# Fitting an antibody to the loops of a DUF433 protein

A surface built largely from loops poses an awkward chemical problem. Its exposed backbone groups and charged side chains are comfortable in water, and a binder that covers them must supply replacement partners while also fitting the hydrophobic residues in between. The site here, on a bacterial DUF433 domain-containing protein, mixed arginines, acids, prolines and aromatic rings across loops and neighboring helices.

Target sequence: MTAEQKARLSEVIWVDPERLSGTPCFKGTRVPVQHLLDYIEGSSTIDEFFQDYPSVTREQVIQFLELGKDQLVECVSS

Starting antibody Fv: VH: EVQLQQPGPVLVKPGASVRMSCKASGYDFTDHSLNWVKQSHGKSLEWIGIINPRDGRTKYNQKFKGKATLTVDTSSSTAYMELNSLTSEDSAVYYCTRFPDGDEDEPGKTYWGQGTSVTVSS VL: DVVLTQTPLSLPVNIGDQASISCKSTKSLLPSNGIYYLDWYLQKPGQSPQLLIYLTSNRASGVPDRFSGSGSGTDFTLKISRVEAEDLGVYYCFQNDPHYTFGSGTKLEIK

Backbone model:
């Protein structure tokens, strides 16, 4: 993971042992990234996720997903 | 120093609207959502709604949908709440507040305005 | 719809007594890693609410260690090990994301 990718990631998620026992959350929130996945993996929609967690922006979620995709593509290509 | 500054008491007539402000200072306004809370005289606290200043997105308590409208002006770091079609049941103190949101530098911090007292009388 | 019911509504105490306040939700709150988005506030007369406990059991900055919070599922408790005069006021539990609801309130007052 490049320094630029780490900098972009730190703008969308954060981790602290004192916040939900170190659970990764969307930056600026106490909303676990896993909650997004729970909605998508279940019968809920991403729009329902945004309605339930208004402090998480669509931009944050898109950046998180794009970074994850870029990292996985980089791993396969090397 | 974080502050949420609200205007002093207002007196309004039934059927009118009122718009009250919450001016934030001491932090980056778009980094934290703001909430509005009603407290009628001698009553408990009621959550009205939340607004995310980064994108203007809102969520409302069902009781206040159609009654309250939340907006922000990011250029002035100010949040607004408008209450319409006022009745005597809307007489209350209205707080703006920044609830705990997990900020690493302020993990257990909250900030409250001093409240705006709204009195609806004929 | 989640409703938070506090008991008792009024809690008269003597200085130095232990106090216990209950907050009960109508359905199990949504946990993350076993941690619940339940906060406790104190509102002293003439003041805005101040945070005491966040995420069920964490004391806010500057809050004395005589305050403690606990609970899970539907049942949450705030305890004060030794009440002092500065502790008087109304206590509210609050469920944050995703429900955003206050409890009914408990007035702590001197006998």
């Amino acid at each position: 993971m490049t320094a630029e990718q780490k900098a972009r990631l730190s703008e969308v998620i954060w981790v602290d042992p004192e916040r939900l026992s170190g659970t990764p959350c969307f930056k600026g929130t106490r909303v676990p990234v896993q909650h997004l996945l729970d909605y998508i993996e279940g019968s809920s929609t991403i729009d329902e996720f945004f309605q339930d967690y208004p402090s998480v922006t669509r931009e944050q979620v898109i950046q998180f997903l794009e970074l994850g995709k870029d990292q996985l593509v980089e791993c396969v290509s090397s | 120093e974080v502050q949420l500054q609200q205007p002093g008491p207002v007196l309004v007539k039934p059927g009118a609207s009122v718009r009250m402000s919450c001016k934030a200072s001491g932090y980056d306004f778009t980094d934290h959502s703001l909430n509005w809370v009603k407290q009628s005289h001698g009553k408990s606290l009621e959550w009205i709604g939340i607004i995310n200043p980064r994108d203007g997105r809102t969520k409302y308590n069902q009781k206040f949908k159609g009654k309250a409208t939340l907006t922000v002006d990011t250029s002035s770091s100010t949040a607004y709440m408008e209450l319409n079609s006022l009745t005597s049941e809307d007489s209350a103190v209205y707080y703006c507040t920044r609830f705990p949101d997990g900020d690493e530098d302020e993990p257990g911090k909250t900030y409250w305005g001093q409240g705006t007292s709204v009195t609806v009388s004929s | 719809d989640v409703v938070l019911t506090q008991t008792p509504l009024s809690l008269p105490v003597n200085i130095g007594d232990q106090a216990s306040i209950s907050c009960k939700s109508t359905k199990s709150l949504l946990p993350s890693n076993g941690i619940y988005y339940l906060d406790w506030y104190l509102q002293k007369p003439g003041q805005s609410p101040q945070l005491l406990i966040y995420l069920t059991s964490n004391r806010a900055s500057g809050v004395p260690d005589r305050f403690s919070g606990s609970g899970s599922g539907t049942d949450f408790t705030l305890k004060i090990s030794r009440v002092e005069a500065e502790d008087l006021g109304v206590y509210y539990c609050f469920q944050n994301d995703p429900h955003y609801t206050f409890g009914s309130g408990t007035k702590l007052e001197i006998k």

All structures and binding outcomes here came from computation, not from experiment. The prefixes H: and L: mark the antibody's heavy and light chains, and target residues have no prefix. Numbering is sequential along each chain and follows no antibody scheme. Each trial was compared with the parent, the best design up to that point.

## 1. H:G102M

In CDR-H3, H:G102 made a backbone hydrogen bond to R19. With methionine there, predicted binding was greatly reduced, and no reliable model of the complex emerged. Glycine can fit tight spaces and adopt backbone angles that other residues resist, and the loop may have depended on either property.

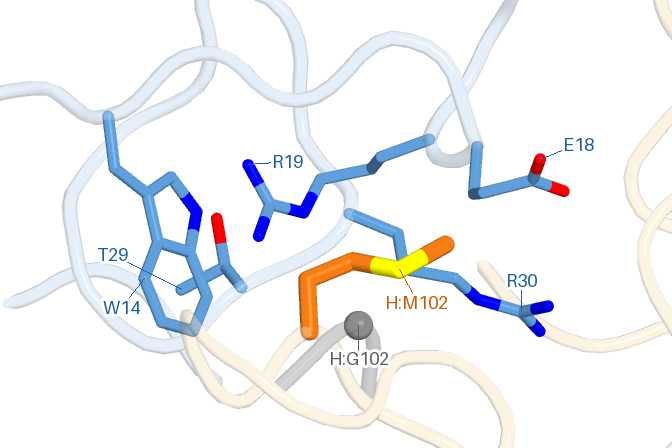
H:G102M near R19, T29 and R30, with the old side chain in gray, the new one in orange and target residues in blue. Only one of the repeated predictions is pictured each time, with dashes for its possible hydrogen bonds; some don't hold up in repeat predictions, and the text doesn't count them.

## 2. H:D101P/H:D103G/L:P31E/L:Y37F

H:D101 and L:Y37 both hydrogen-bonded to the backbone of R30, and the tyrosine also packed against that residue. H:D103 grazed W14 and R19, as L:P31 did H35. The variant was predicted to bind more weakly, and its placement was uncertain. Proline lacks a backbone NH and phenylalanine a hydroxyl, so both bonds to R30 were potentially at risk, though no single mutation could be blamed.

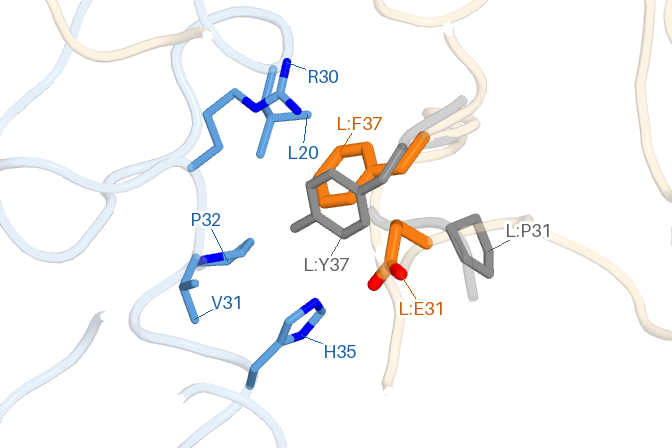
L:Y37F and L:P31E near R30, P32 and H35.

## 3. H:R54Y/H:P100V/H:G102S/L:D39E

H:R54 rested on T57, the backbones of H:P100 and H:G102 bonded to R30 and R19 respectively, and L:D39 formed a salt bridge with R30. This set was computed to be strongly unfavorable, leaving no dependable pose. Altering a proline and a glycine could have reshaped CDR-H3, while the longer glutamate could have misplaced the salt bridge.

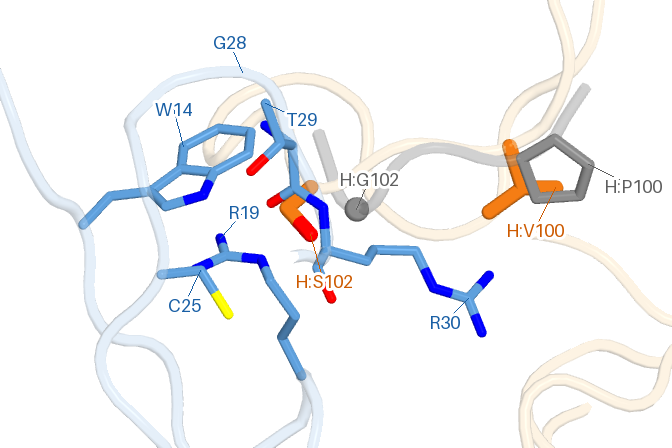
H:G102S and H:P100V near R19, T29 and R30.

## 4. L:Y37F

On its own, this mutation removed just the hydroxyl from the tyrosine that packed on R30 and bonded to its backbone. Predicted binding was sharply reduced, and the antibody could not be placed with confidence. Since the ring remained, the hydroxyl's hydrogen bond was probably an important anchor.

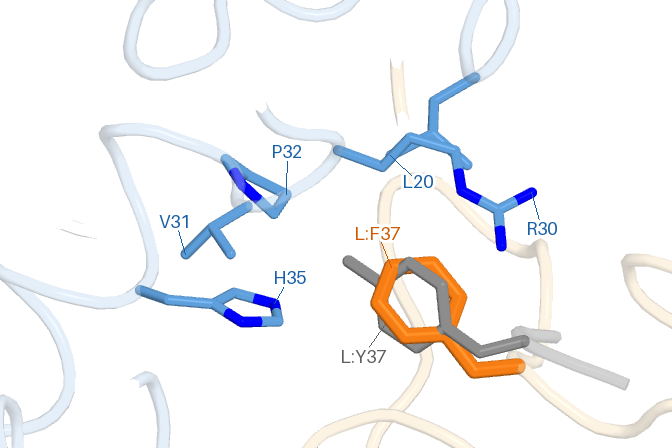
L:Y37F beside L20, R30 and P32.

## 5. H:D101G

H:D101 met R30 through a backbone-to-backbone hydrogen bond, which glycine could in principle also make. The substitution was expected to reduce affinity greatly and yielded no trustworthy complex. The contacts did not explain this, but a second consecutive glycine may have left the loop too flexible.

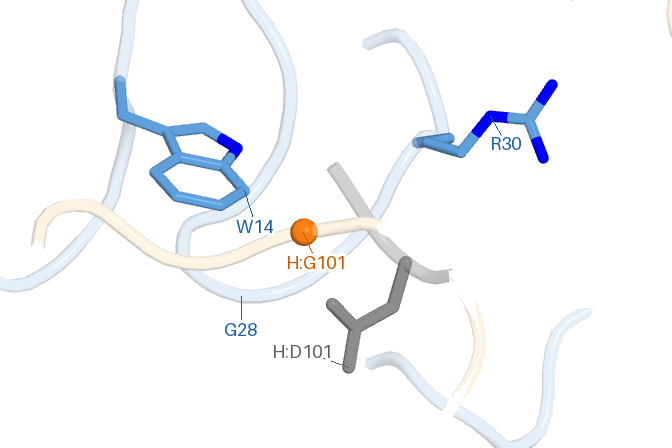
H:D101G near W14, G28 and R30.

## 6. H:E104P

H:E104 formed a salt bridge with R19 while lying against the like-charged D16. Predicted binding was improved by proline, and this variant became the parent.

H:P104 packed on W14 and D16. Nearby, H:D101 gained contact with G28, and the H:G102 backbone bonded to W14 and to the backbone of T29, although H:R57 lost its packing on F50. Relieving the charge repulsion and stiffening the loop probably outweighed the lost salt bridge.

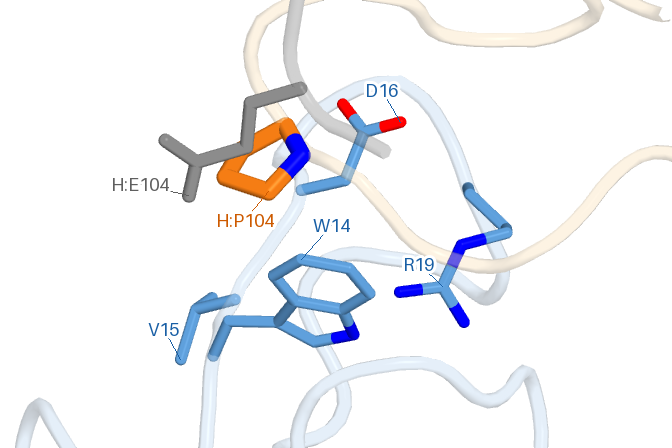
H:E104P among W14, V15, D16 and R19.

## 7. H:D55T/H:G102R/H:D103T/H:P107A

H:G102 now made backbone bonds to W14, R19 and T29, and H:D103 packed on W14. H:D55 and H:P107 only brushed T57 and D16, respectively. The variant was predicted to bind far more weakly, with no credible pose. Arginine in place of the closely engaged glycine was a plausible cause, echoing the methionine result, but it was not isolated.

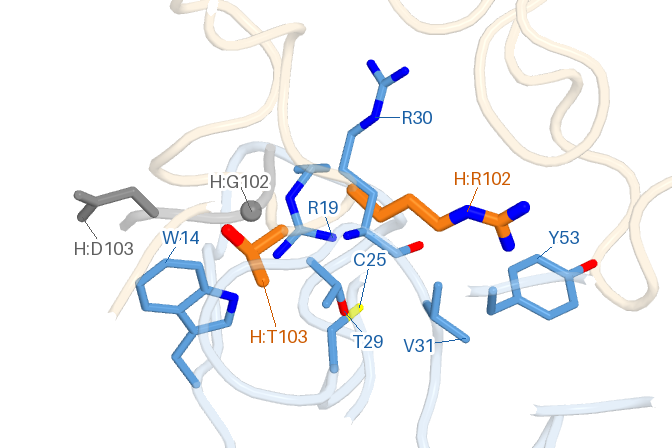
H:G102R and H:D103T near W14, R19, T29 and R30.

## 8. L:I35Y/L:L55Q

Both original side chains lay against L20, with L:I35 also reaching P32 and L:L55 reaching R19 and R30. Replacing them was computed to be highly unfavorable.

L:Y35 packed on L20 and S21 and hydrogen-bonded to S21, while L:Q55 kept only L20. H:K59 also lost a bond to the backbone of Q51. The new polar contact apparently could not make up for disturbing the aliphatic packing around L20.

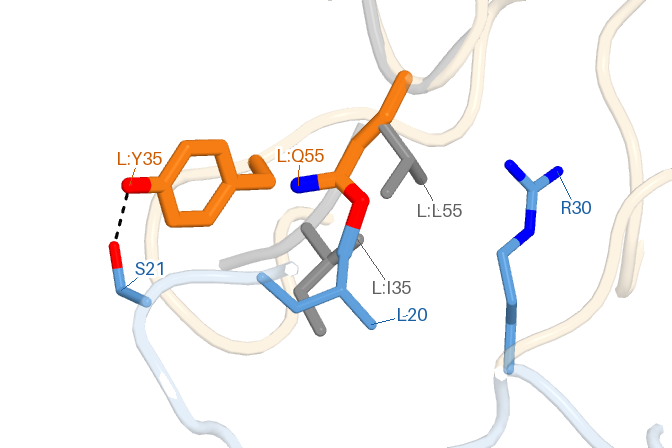
L:I35Y and L:L55Q around L20, S21 and R30.

## 9. H:D101G/L:Y37F

In this parent, H:D101 packed on W14, G28 and T29, and L:Y37 still gripped R30. Predicted binding was greatly reduced, with no convincing placement. Each mutation had been unfavorable alone in the starting design, and the proline at H:104 did not rescue the pair.

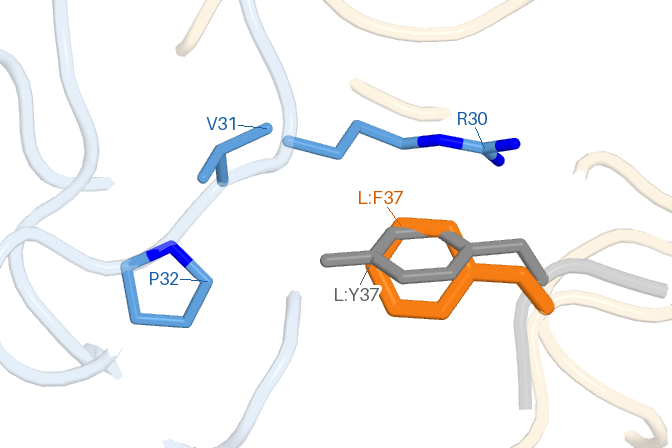
L:Y37F near R30, V31 and P32.

## 10. H:S33G/L:N33F

H:S33 hydrogen-bonded to S55, and L:N33 packed on H35. The pair was expected to reduce affinity substantially, and no reliable complex was obtained. Removing the serine side chain, crowding CDR-L1 with a ring, or both could have been responsible.

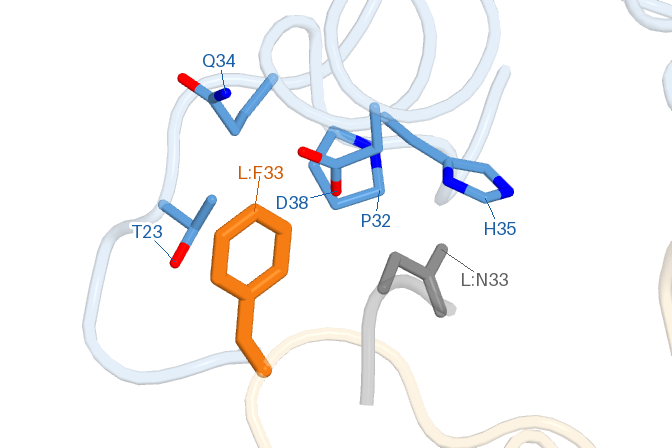
L:N33F near T23, P32, Q34 and H35.

## 11. H:H32Y/H:D101T/L:N96G/L:P98K

H:H32 and L:N96 made only glancing contact with W14 and R30, respectively. H:D101 lay on W14, G28 and T29, and L:P98 on D52 and Y53. The variant was predicted to bind more tightly, and all four mutations were carried forward.

H:Y32 packed on W14 and G28, H:T101 preserved the aspartate's contacts, and L:G96 stayed at the edge of R30. L:K98 kept the proline's packing while adding a salt bridge to D52 and a hydrogen bond to Y39. Other hydrogen bonds were exchanged: L:S32 gained one to D38, for example, and H:S33 lost its bond to S55. Better aromatic packing and charge pairing were plausible contributors, though their shares were unknown.

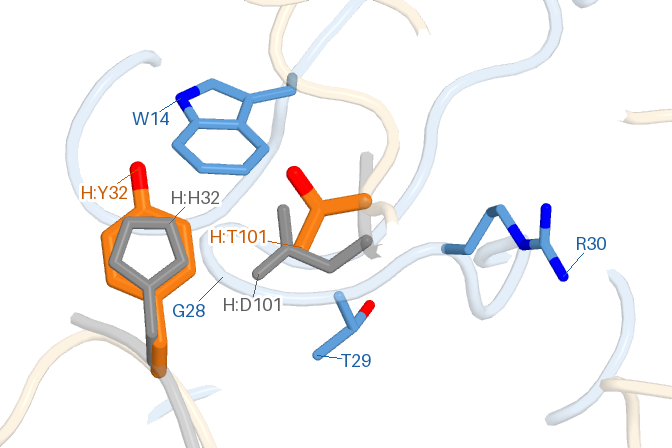
H:D101T and H:H32Y beside W14, G28 and T29.

## 12. H:Y32N/L:S32K

H:Y32 covered W14 and G28, and L:S32 hydrogen-bonded to D38. Predicted binding was essentially unchanged, so the parent was retained.

H:N32 merely grazed G28, and L:K32 packed on H35. Meanwhile, H:N52 gained packing on S55 and L:N33 a bond to T23. Either these gains offset the losses or the original contacts were worth little.

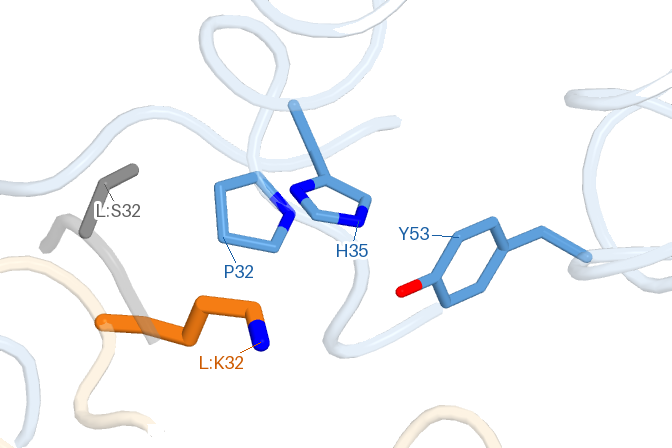
L:S32K near P32, H35 and Y53.

## 13. H:D55T/H:G102T/L:N58S/L:K98R

H:G102 bonded to the T29 backbone, and L:K98 engaged Y39, D52 and Y53. H:D55 and L:N58 sat at the fringes of T57 and R19, respectively. Together the mutations were computed to be unfavorable.

H:T102 kept the T29 bond, added another and packed on L20, C25 and R30. H:T55 packed on T57, and L:S58 bonded to R19. However, L:R98 lacked the salt bridge to D52, and H:R57 lost bonds to the backbones of F50 and P54. A side chain could thus be accommodated at H:102, but perhaps only with strain, and the losses elsewhere may also have mattered.

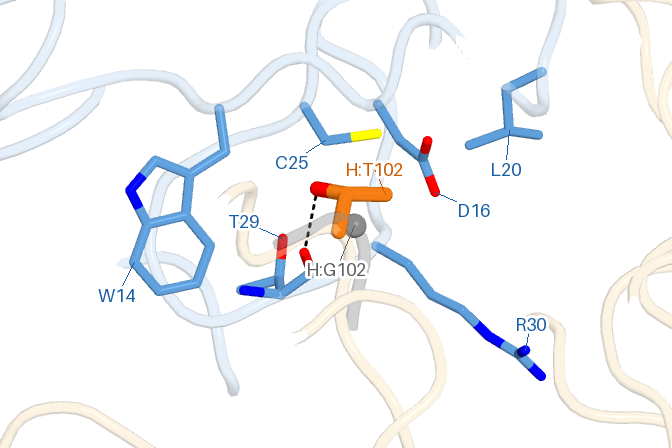
H:G102T among L20, C25, T29 and R30.

## 14. L:Y37W/L:L55F

L:Y37 bonded to the R30 backbone and packed on R30 and P32, while L:L55 packed on L20 and R30. The bulkier pair was predicted to bind more weakly.

Both new rings retained the packing partners, but tryptophan did not reproduce the backbone bond. L:S32 also lost its bond to D38, although L:N33 gained one to T23. As with phenylalanine at L:37, a ring alone seemed a poor substitute for tyrosine.

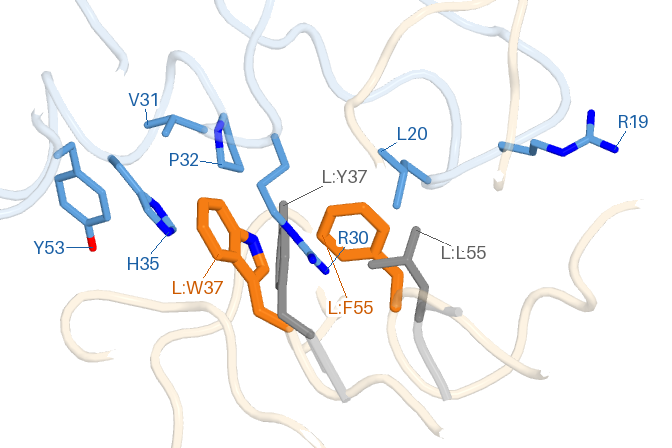
L:Y37W and L:L55F around L20, R30 and P32.

## 15. H:N52F/H:G102R/H:P104L/L:Y37F

H:N52 hydrogen-bonded to the backbones of P54 and S55, H:G102 to that of T29, and L:Y37 to that of R30. H:P104 packed on W14 and D16. Predicted binding was greatly reduced, and the antibody adopted a different pose.

H:F52 now lay on E48, H:R102 on D52 and Y53, and H:L104 on R30, while L:F37 just reached Y53. Disturbing several backbone anchors at once probably made the original orientation untenable.

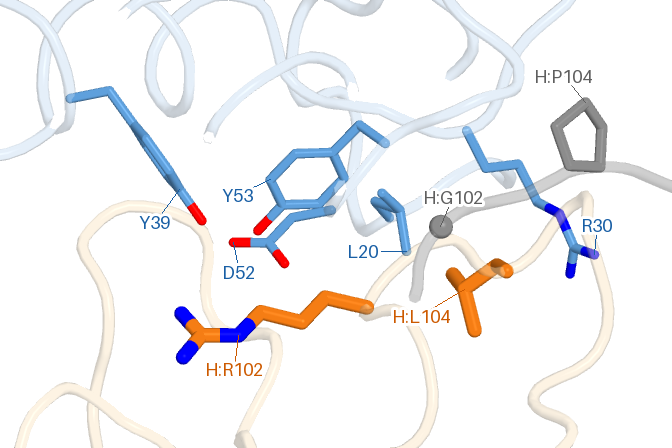
H:G102R and H:P104L with R30, D52 and Y53.

## 16. H:R54H/L:N33I

H:R54 packed on T57, and L:N33 made slight contact with T23 and P32. These mutations were expected to enhance affinity, and the variant became the parent.

H:H54 kept T57 and added a hydrogen bond to E59, while L:I33 packed on T23, P32 and Q34. In addition, L:N58 settled against R19 and the L:G96 backbone bonded to R30. Isoleucine may have filled this patch better than asparagine without phenylalanine's bulk, but neither mutation was tested alone.

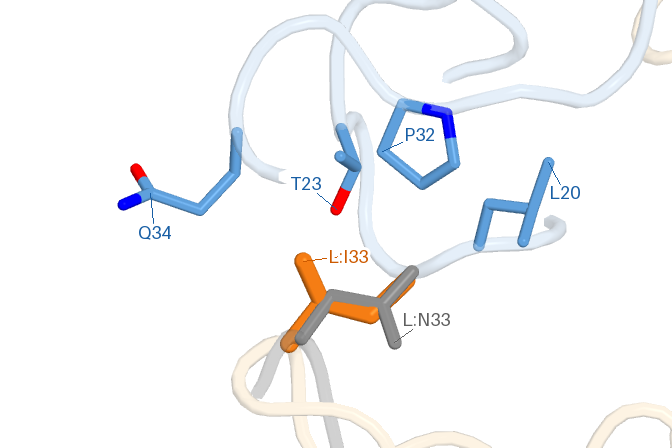
L:N33I against T23, P32 and Q34.

## 17. H:N52Y/H:H54Y/H:G102L/H:P104W

H:N52 bonded to the P54 and S55 backbones, H:H54 to E59, and H:G102 to the T29 backbone. H:P104 lay across W14, V15 and D16. Enlarging all four was computed to be strongly unfavorable and gave no dependable pose. Crowding and lost hydrogen bonds were both likely explanations.

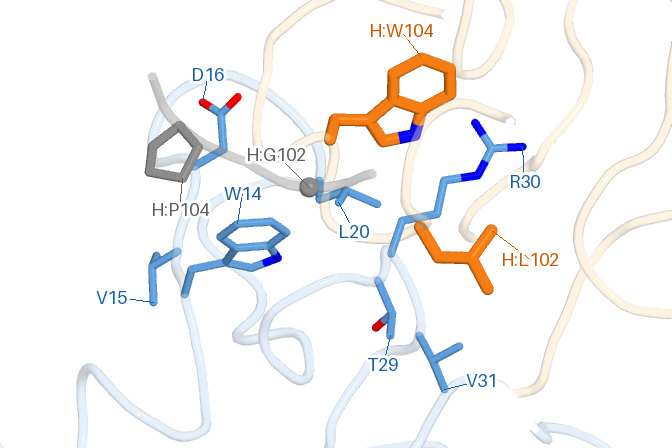
H:G102L and H:P104W near W14, D16, T29 and R30.

## 18. H:P100M/L:I35R/L:Y37D/L:L55E

H:P100 skimmed R30. L:I35, L:Y37 and L:L55 all packed on L20, with the tyrosine also holding R30 and P32 and the leucine touching R19. The variant was predicted to bind more weakly, so the parent stood.

L:D37 formed a salt bridge with R30, and L:E55 formed one with R19 and bonded to the L20 backbone. H:M100 packed on R30, and L:R35 on L20. Yet the tyrosine's backbone bond was gone, as was packing on V15, T23 and H35. The new ion pairs probably did not repay those losses and the cost of stripping water from charges beside L20.

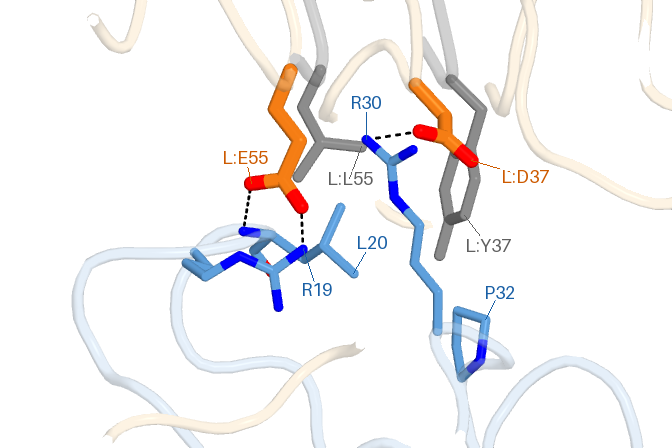
L:L55E and L:Y37D among R19, L20, R30 and P32.

## What this target wants from a binder

The best design came from trial 16 and carried H:H32Y/H:R54H/H:D101T/H:E104P/L:N33I/L:N96G/L:P98K. It was predicted to bind far more tightly than the starting antibody, with a confidently modelled interface.

Final sequence: VH: EVQLQQPGPVLVKPGASVRMSCKASGYDFTDYSLNWVKQSHGKSLEWIGIINPHDGRTKYNQKFKGKATLTVDTSSSTAYMELNSLTSEDSAVYYCTRFPTGDPDEPGKTYWGQGTSVTVSS VL: DVVLTQTPLSLPVNIGDQASISCKSTKSLLPSIGIYYLDWYLQKPGQSPQLLIYLTSNRASGVPDRFSGSGSGTDFTLKISRVEAEDLGVYYCFQGDKHYTFGSGTKLEIK

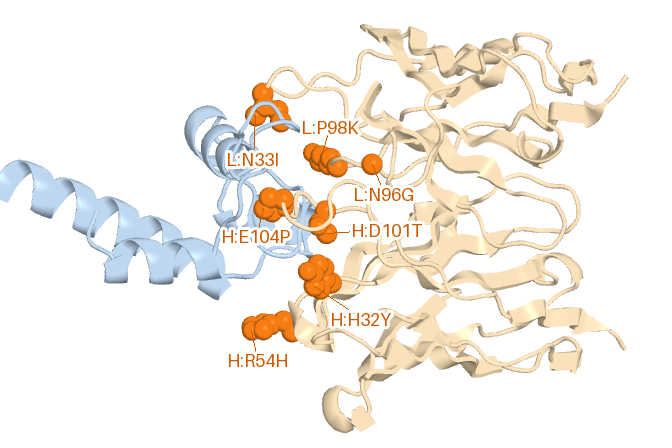
The final complex, with the target in pale blue, the antibody in pale orange and side chains that differ from the start as orange spheres.

The predictions favor precise pairing with the target's loop backbone. The clearest evidence came from single mutations, which supported tyrosine at L:37 against R30, glycine at H:102 beside T29, and proline over glutamate at H:104 next to W14 and D16. At H:101, aspartate and threonine both served where glycine did not.

Around that core, the models favor aliphatic L:I35 and L:L55 on L20, the L:D39 salt bridge to R30, and polar H:N52 and H:R57 along the backbone near P54. Lysine at L:98 facing D52, histidine at H:54 facing E59, and isoleucine at L:33 on T23 and P32 also appear suitable. The evidence for all of these came from modelled contacts and combined mutations, so it is less direct. H:32 and L:32 seem more tolerant.

The predictions argue against removing the L:Y37 hydroxyl, adding bulk at H:102, placing an acid against D16, or surrounding L20 with polar and charged groups. Extra contacts, even salt bridges, did not improve predicted binding in variants that disturbed these anchors.